The site on this Holliday junction resolvase from Bacillota poses a problem of mixed chemistry. It is a largely helical surface on which leucines lie among histidines, lysines and arginines, so a binder has to cover greasy side chains while accommodating the polar and positively charged groups beside them.

The target sequence is: MVEFTIHGELPNLNEIIAVSKKHWSSYSRMKKTYTHLVKLHARNLPKIEQADFEITWYCKDRRQDKDNVIAGQKFIFDGLVDAGVLINDGWSQIGDIKHTFEVDKKNPRVEVRIEEVS

The starting design, a 78-residue minibinder, is: MEEFFESILKSLTDEELEILSREVPPLSFESNDPNAISIFEVLDEFAEDEGLDPEGKEKLRSTFIELVRKEKARRERQ

The two are predicted to dock like this:
Amino acid sequence: MVEFTIHGELPNLNEIIAVSKKHWSSYSRMKKTYTHLVKLHARNLPKIEQADFEITWYCKDRRQDKDNVIAGQKFIFDGLVDAGVLINDGWSQIGDIKHTFEVDKKNPRVEVRIEEVS
Amino acid sequence: MEEFFESILKSLTDEELEILSREVPPLSFESNDPNAISIFEVLDEFAEDEGLDPEGKEKLRSTFIELVRKEKARRERQ
Repeated sequence: MVEFTIHGELPNLNEIIAVSKKHWSSYSRMKKTYTHLVKLHARNLPKIEQADFEITWYCKDRRQDKDNVIAGQKFIFDGLVDAGVLINDGWSQIGDIKHTFEVDKKNPRVEVRIEEVS
Repeated sequence: MEEFFESILKSLTDEELEILSREVPPLSFESNDPNAISIFEVLDEFAEDEGLDPEGKEKLRSTFIELVRKEKARRERQ
């Protein structure tokens, strides 16, 4: 079992859509930026062939719908692939994904728990 | 923006943060350290995306230096 914490918040679905509507390069830059953020947070993790994931979202408040919030998982898996923790983000590597939600206004963060499948 | 860079700095080990703090004063966004290169690439992308002029880039750099010092101080209080 392996875990890491991303400090702060990841882009939600509304933010991704808004950026995608601006300039043709705006989403590409957002993706690169947040993929790098996750890669840095995950840089010391071992290589994992297949795993189940538990992602706990510590939100600033309850104003964002949960389905909006979990769109940010895209950057988590992109970052894990870019860091070499996962070889790919396909069905063979990613098992079940469980999302849990909490409120922590003073310390928003995303806690990622990875349970390797033997 | 400030929250984003704080996230990056909080992810660093004490050793990595110390290395980064030495390189930031030399005023180059380049480094041989792969982790430092990734951080400086993110700073460069942010500056390009925001369309910052030279004054704006210097302000971003000054802000990042302050954030590094803030994180070092936070760790020393623990």

All structures and outcomes here are computed, so every statement about binding is a prediction and not a measurement. Each mutant is made from the best design so far, the template, and compared with it. Substitutions are always in the binder.

I8A shortens an isoleucine in the binder's first helix that rests against target L40. The change is predicted to diminish binding. The model finds no reliable placement for the mutant, so there are no new contacts to read, though lost hydrophobic cover for L40 may matter in this template.

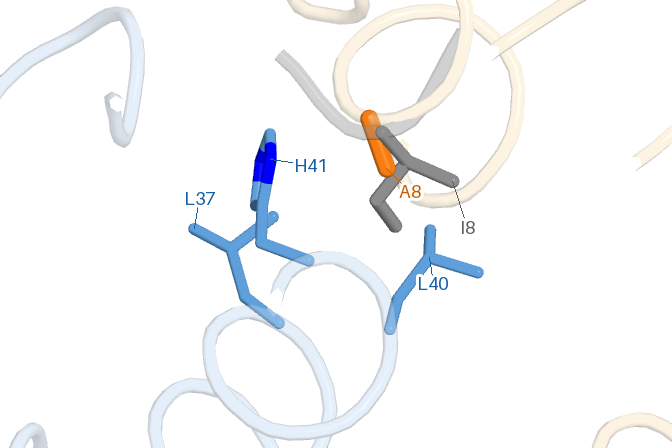
I8A beside target L37, L40 and H41, with the old side chain in gray, the new one in orange and target residues in blue. Throughout, dashed lines are the polar contacts of just the one model drawn; the text counts only contacts that most of the models share.

K10L replaces a first-helix lysine that lies against target H7, on a strand. This is predicted to boost binding, and the mutant becomes the template. Leucine keeps the H7 contact and binder I39 meets target L40, while binder E45 and D49 stop nestling against target K32 and R29, respectively. Leucine plausibly offers the histidine ring a nonpolar surface without bringing positive charge to a basic site.

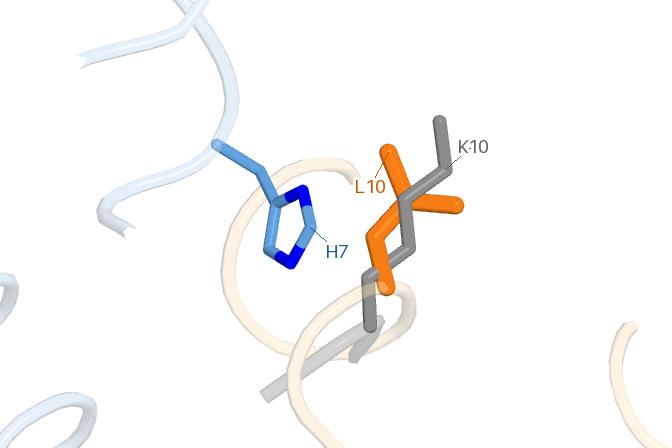
K10L with target H7.

S11E alters a first-helix serine that sits against target H41 and hydrogen-bonds to target R43, partly through backbone. Binding is predicted to diminish sharply, and no dependable pose emerges. A glutamate near an arginine sounds attractive, but the serine probably occupies a close-fitting polar niche with no room for a longer, charged side chain.

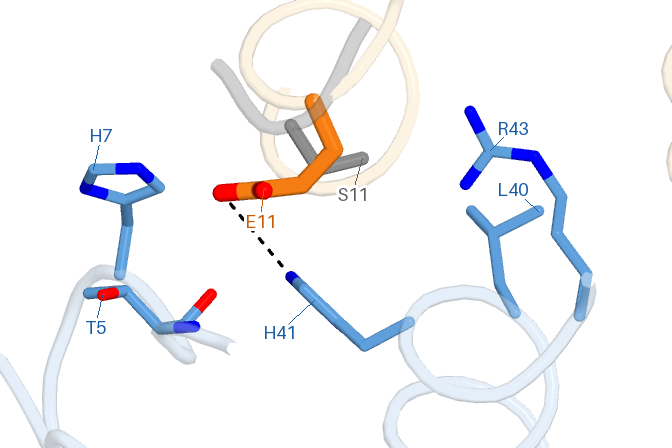
S11E among target T5, H7, L40, H41 and R43.

In the third helix, S38R lengthens a serine that only grazes target R43. The substitution is predicted to be advantageous and joins K10L in the template. The new arginine lies along R43 and hydrogen-bonds to its backbone. Reach and hydrogen bonding seem to outweigh the cost of bringing like charges together.

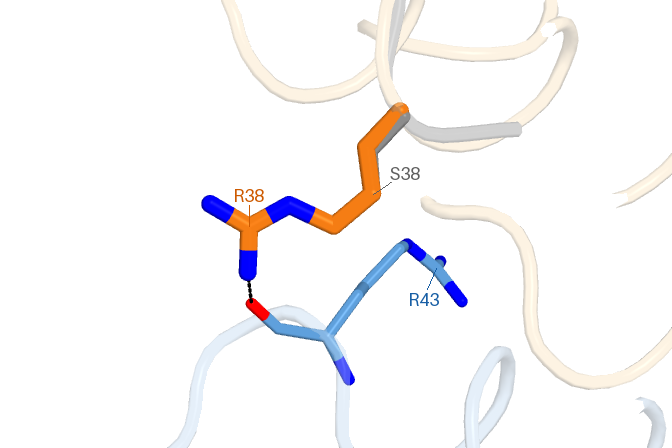
S38R next to target R43.

E16Y exchanges the second-helix glutamate that forms a salt bridge with target R43. It is predicted to be severely damaging. The mutant cannot be placed with confidence, and the simplest reading is that a neutral aromatic ring cannot stand in for the carboxylate as a partner for the arginine.

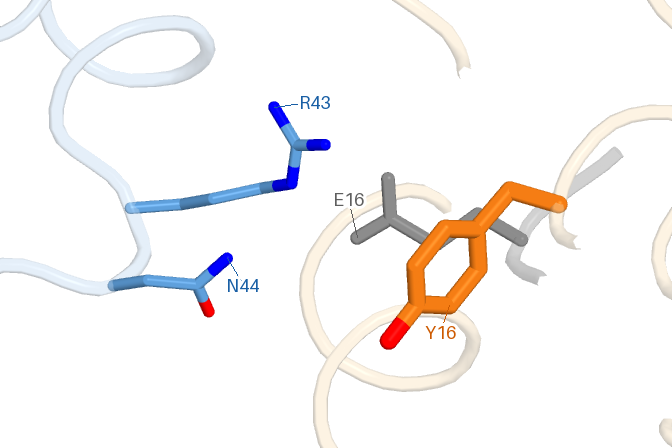
E16Y with target R43 and N44.

The next mutant combines E16K, at the same salt bridge, with V42Q, at a third-helix valine that contacts target H36, K39 and L40. Together they are predicted to diminish binding greatly, again leaving no trustworthy pose. Lysine could repel R43, and glutamine puts a polar amide on a hydrophobic contact, but their effects cannot be separated.

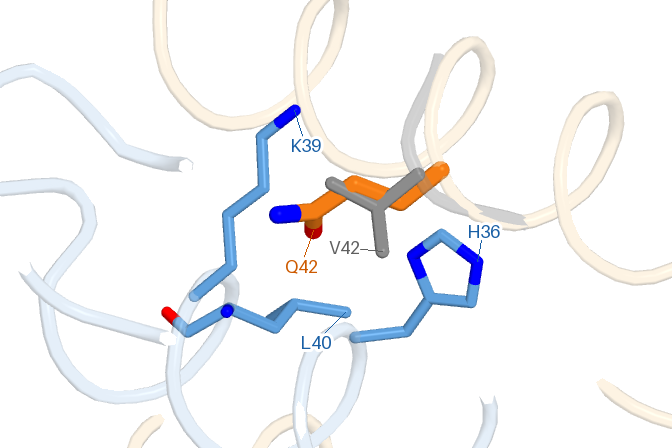
V42Q laid onto the earlier design's pose, with target H36, K39 and L40.

I8K changes the isoleucine that, in the current template, touches both L37 and L40 of the target. The predicted damage to binding is large. No convincing complex is found, perhaps because a long, positively charged side chain suits neither the leucines nor their basic surroundings.

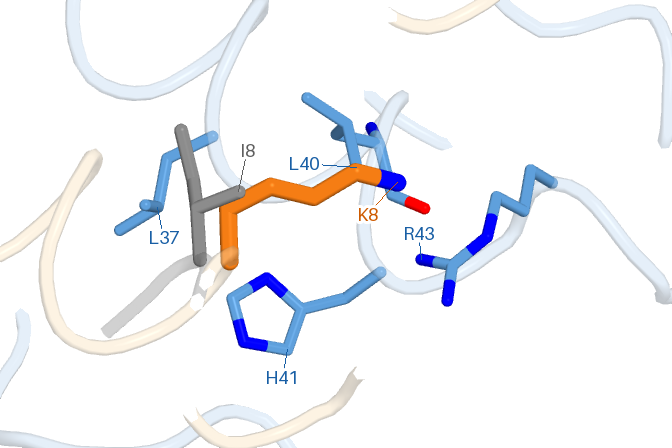
I8K laid onto the earlier design's pose, with target L37, L40, H41 and R43.

D49N neutralizes a third-helix aspartate that leans on target K32 and hydrogen-bonds to target H36. Conservative as it is, this is predicted to be very damaging. Asparagine stays against K32 but loses the H36 bond. Farther away, binder S7 replaces I8 against target L37, and binder N35 and R38 lose their hydrogen bonds to target N44 and R43. The interface appears to resettle, but these contacts do not explain so large a penalty.

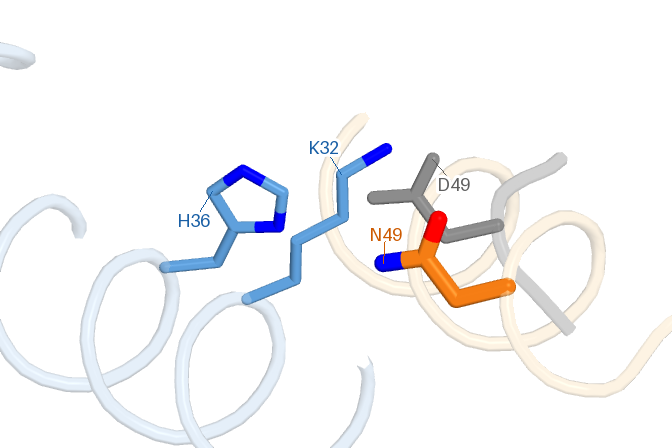
D49N with target K32 and H36.

I8D puts an acid in place of the isoleucine over target L37 and L40. It is predicted to diminish binding, though less severely than lysine does. Aspartate retains only L40, and binder F4, N35 and V42 lose contacts with target L37, N44 and H36, respectively. Shielding a carboxylate from water beside leucines is probably costly.

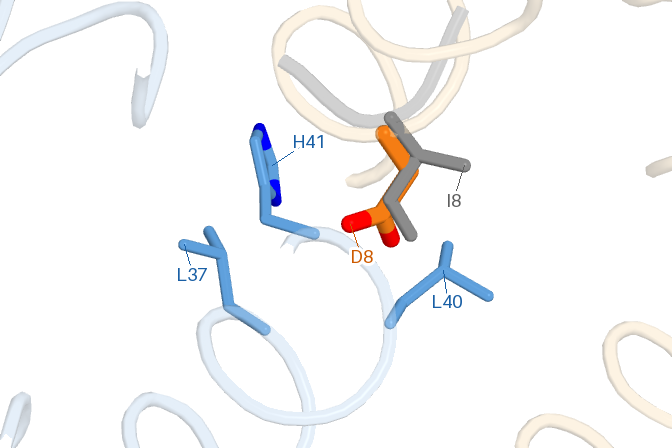
I8D with target L37, L40 and H41.

I8A is now tried in the template carrying K10L and S38R, where the isoleucine covers target L37 and L40. Here it is predicted to be tolerated, with essentially no change, and the template keeps its isoleucine. Alanine merely brushes L37, L40 and H41. Binder S7 settles against L37 and binder E3 hydrogen-bonds to target Y34, while the bond from binder N35 to target N44 disappears. The same substitution is costly in the starting design, so the improved template may depend less on bulk here.

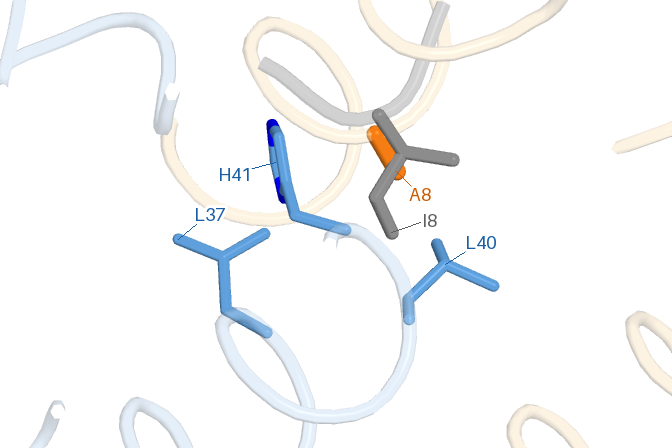
I8A with target L37, L40 and H41.

T13W enlarges a binder loop threonine that makes only glancing contact with target R43. A steep fall in binding is predicted. Tryptophan does no more than skim target R43 and N44, so its ring gains little. It may disturb the loop between binder S11 and E16, although the contacts do not show a cause.

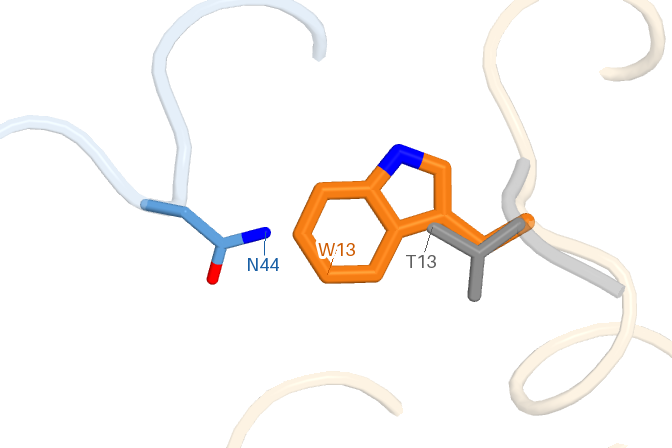
T13W near target N44.

E16D shortens the acid paired with target R43, while N35Q lengthens a third-helix amide that hydrogen-bonds to target N44. The pair is predicted to be damaging. Aspartate nonetheless keeps the salt bridge, and glutamine bonds to both R43 and N44. The geometry may be less favorable even with the partners retained, but neither substitution can be singled out.

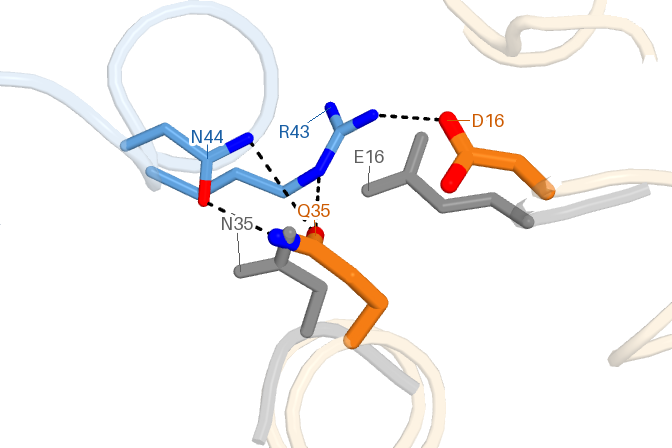
N35Q and E16D with target R43 and N44.

E50M replaces a third-helix glutamate that scarcely reaches target T33. A boost in binding is predicted, and the methionine is carried into the template. It lies against target R29, and neighboring binder D49 adds a backbone hydrogen bond to target K32 and closer contact with H36, while binder F4 leaves target T33. An arginine has a hydrocarbon stem as well as a charged tip, and flexible methionine is probably well suited to covering it.

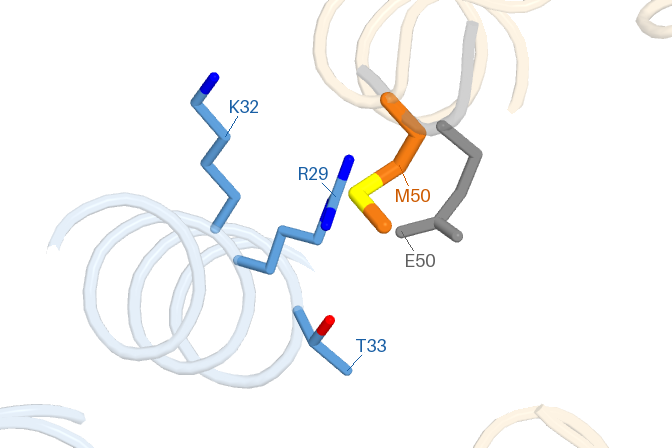
E50M with target R29, K32 and T33.

E16G removes the side chain that pairs with target R43, and the accompanying I39L reshapes a third-helix residue touching target L40 and R43. This mutant is predicted to diminish binding drastically. Glycine makes no lasting contact, and leucine keeps only R43. Binder S7 and S11 lose backbone hydrogen bonds to target H41 and R43, and scattered gains, such as binder M50 reaching target K32, do not compensate. The missing salt bridge is a natural suspect, but I39L may contribute.

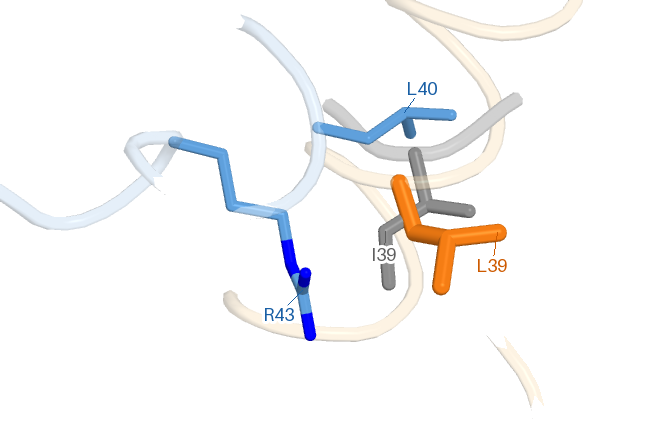
I39L with target L40 and R43.

R38E reverses the charge of the arginine that lies along target R43 and bonds to its backbone. The reversal is predicted to diminish binding. The pose shifts, and the glutamate forms a salt bridge with target K39, hydrogen-bonds to H36 and touches L40. Binder E3 pairs with target K60 but also nears the like-charged target E9, while binder S11 loses a hydrogen bond to R43 and binder F4 and I8 lose hydrophobic contacts. Good local charge pairing apparently comes at the expense of the overall fit.

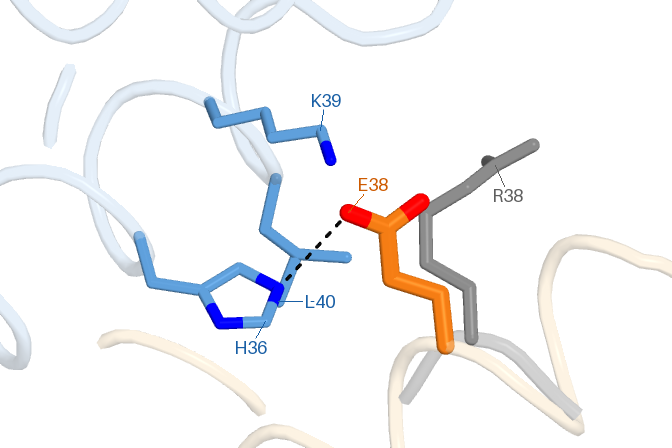
R38E with target H36, K39 and L40, the old binder laid onto the new pose.

E16W puts an indole where the glutamate pairs with target R43. Heavy damage to binding is predicted. Tryptophan finds no stable partner, and the first helix rearranges its contacts: binder S7, I8 and S11 loosen from target H7, L37 and H41, respectively, while binder E3, F4 and S7 pick up target Y34, T33 and L37. As with tyrosine, aromatic bulk seems no replacement for the charge.

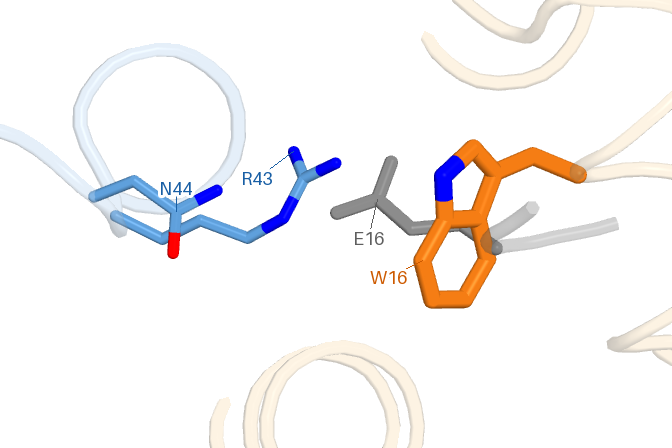
E16W with target R43 and N44.

F46L trims a third-helix phenylalanine seated against target T33 and H36. It is predicted to be tolerated, with no clear gain or loss, so the template stands. Leucine touches both residues only lightly. Binder E45 trades its salt bridge with target K39 for a hydrogen bond to H36, and binder D49 forms a salt bridge with target K32. Such adjustments may offset the lost ring.

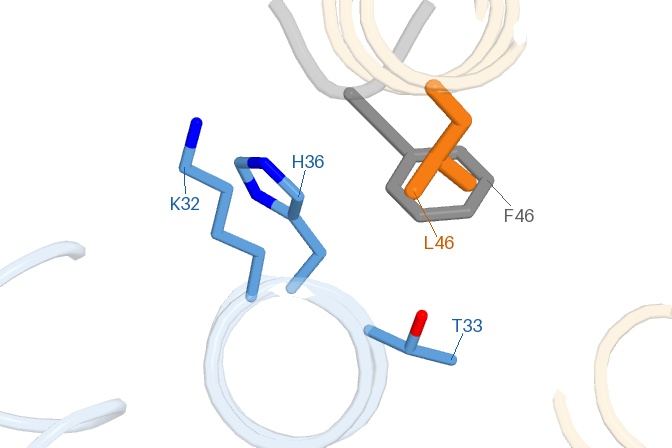
F46L with target K32, T33 and H36.

I8A and D49A together truncate the isoleucine over target L37 and L40 and the aspartate that contacts and hydrogen-bonds to target K32 and H36. The combination is predicted to boost binding and becomes the template. A8 only skims L37, L40 and H41, while A49 keeps the contact and backbone bond with K32 but gives up H36. Binder F4 regains target T33, binder S7 moves its side-chain contact from target H7 to L37, and binder L10 adds a backbone bond to H7. Smaller side chains may let the helices seat more closely. Neither substitution is tested alone in this template, so the credit belongs to the pair.

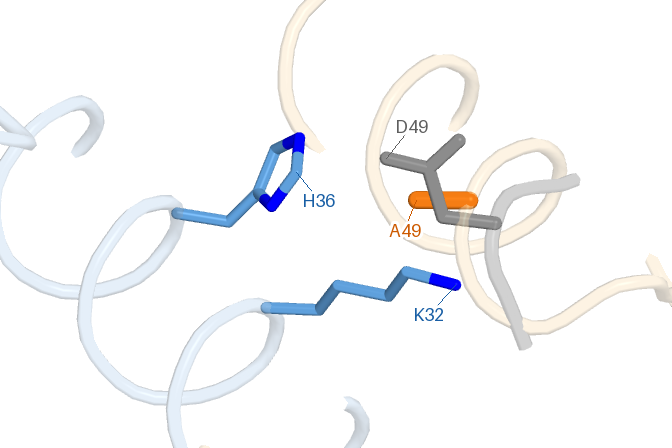
D49A with target K32 and H36.

That mutant is the best design overall. It carries I8A, K10L, S38R, D49A and E50M, has a confidently modelled interface, and is predicted to bind far better than the starting design.

Its sequence is: MEEFFESALLSLTDEELEILSREVPPLSFESNDPNAIRIFEVLDEFAEAMGLDPEGKEKLRSTFIELVRKEKARRERQ

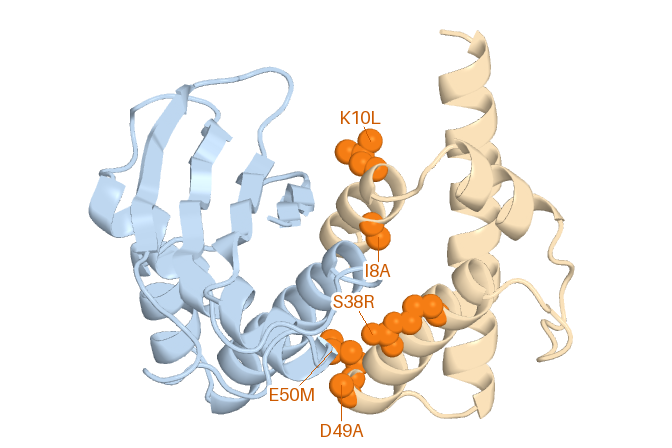
The final complex, with the target in pale blue, the binder in pale orange and side chains that differ from the start as orange spheres.

The predictions favor a binder that grips target R43 from several sides: glutamate at binder position 16 for the salt bridge, a small serine at 11 for hydrogen bonds, and arginine at 38 lying alongside. Every mutant that replaces E16 fares worse, including the double mutant that retains an acid there. In the first helix, S7 hydrogen-bonds to target H7 and H41, and leucine is preferred to lysine at position 10.

Along the target helix, the predictions favor mostly nonpolar cover. Binder F4, I39 and V42 lie over the stretch from target T33 to L40, position 46 accepts phenylalanine or leucine, and methionine at 50 meets target R29 and K32, while binder E45 pairs with target K39. Alanines at 8 and 49 are favored together in the improved template, although alanine at 8 is costly in the starting design.

The predictions disfavor either charge at position 8, glutamate at 11 or 38, tryptophan at 13, aromatic rings at 16 and asparagine at 49. Basic as this surface is, adding acids does not help in these mutants, and the modelled gains come from side chains that appear to fit its shape while leaving the salt bridge to R43 intact.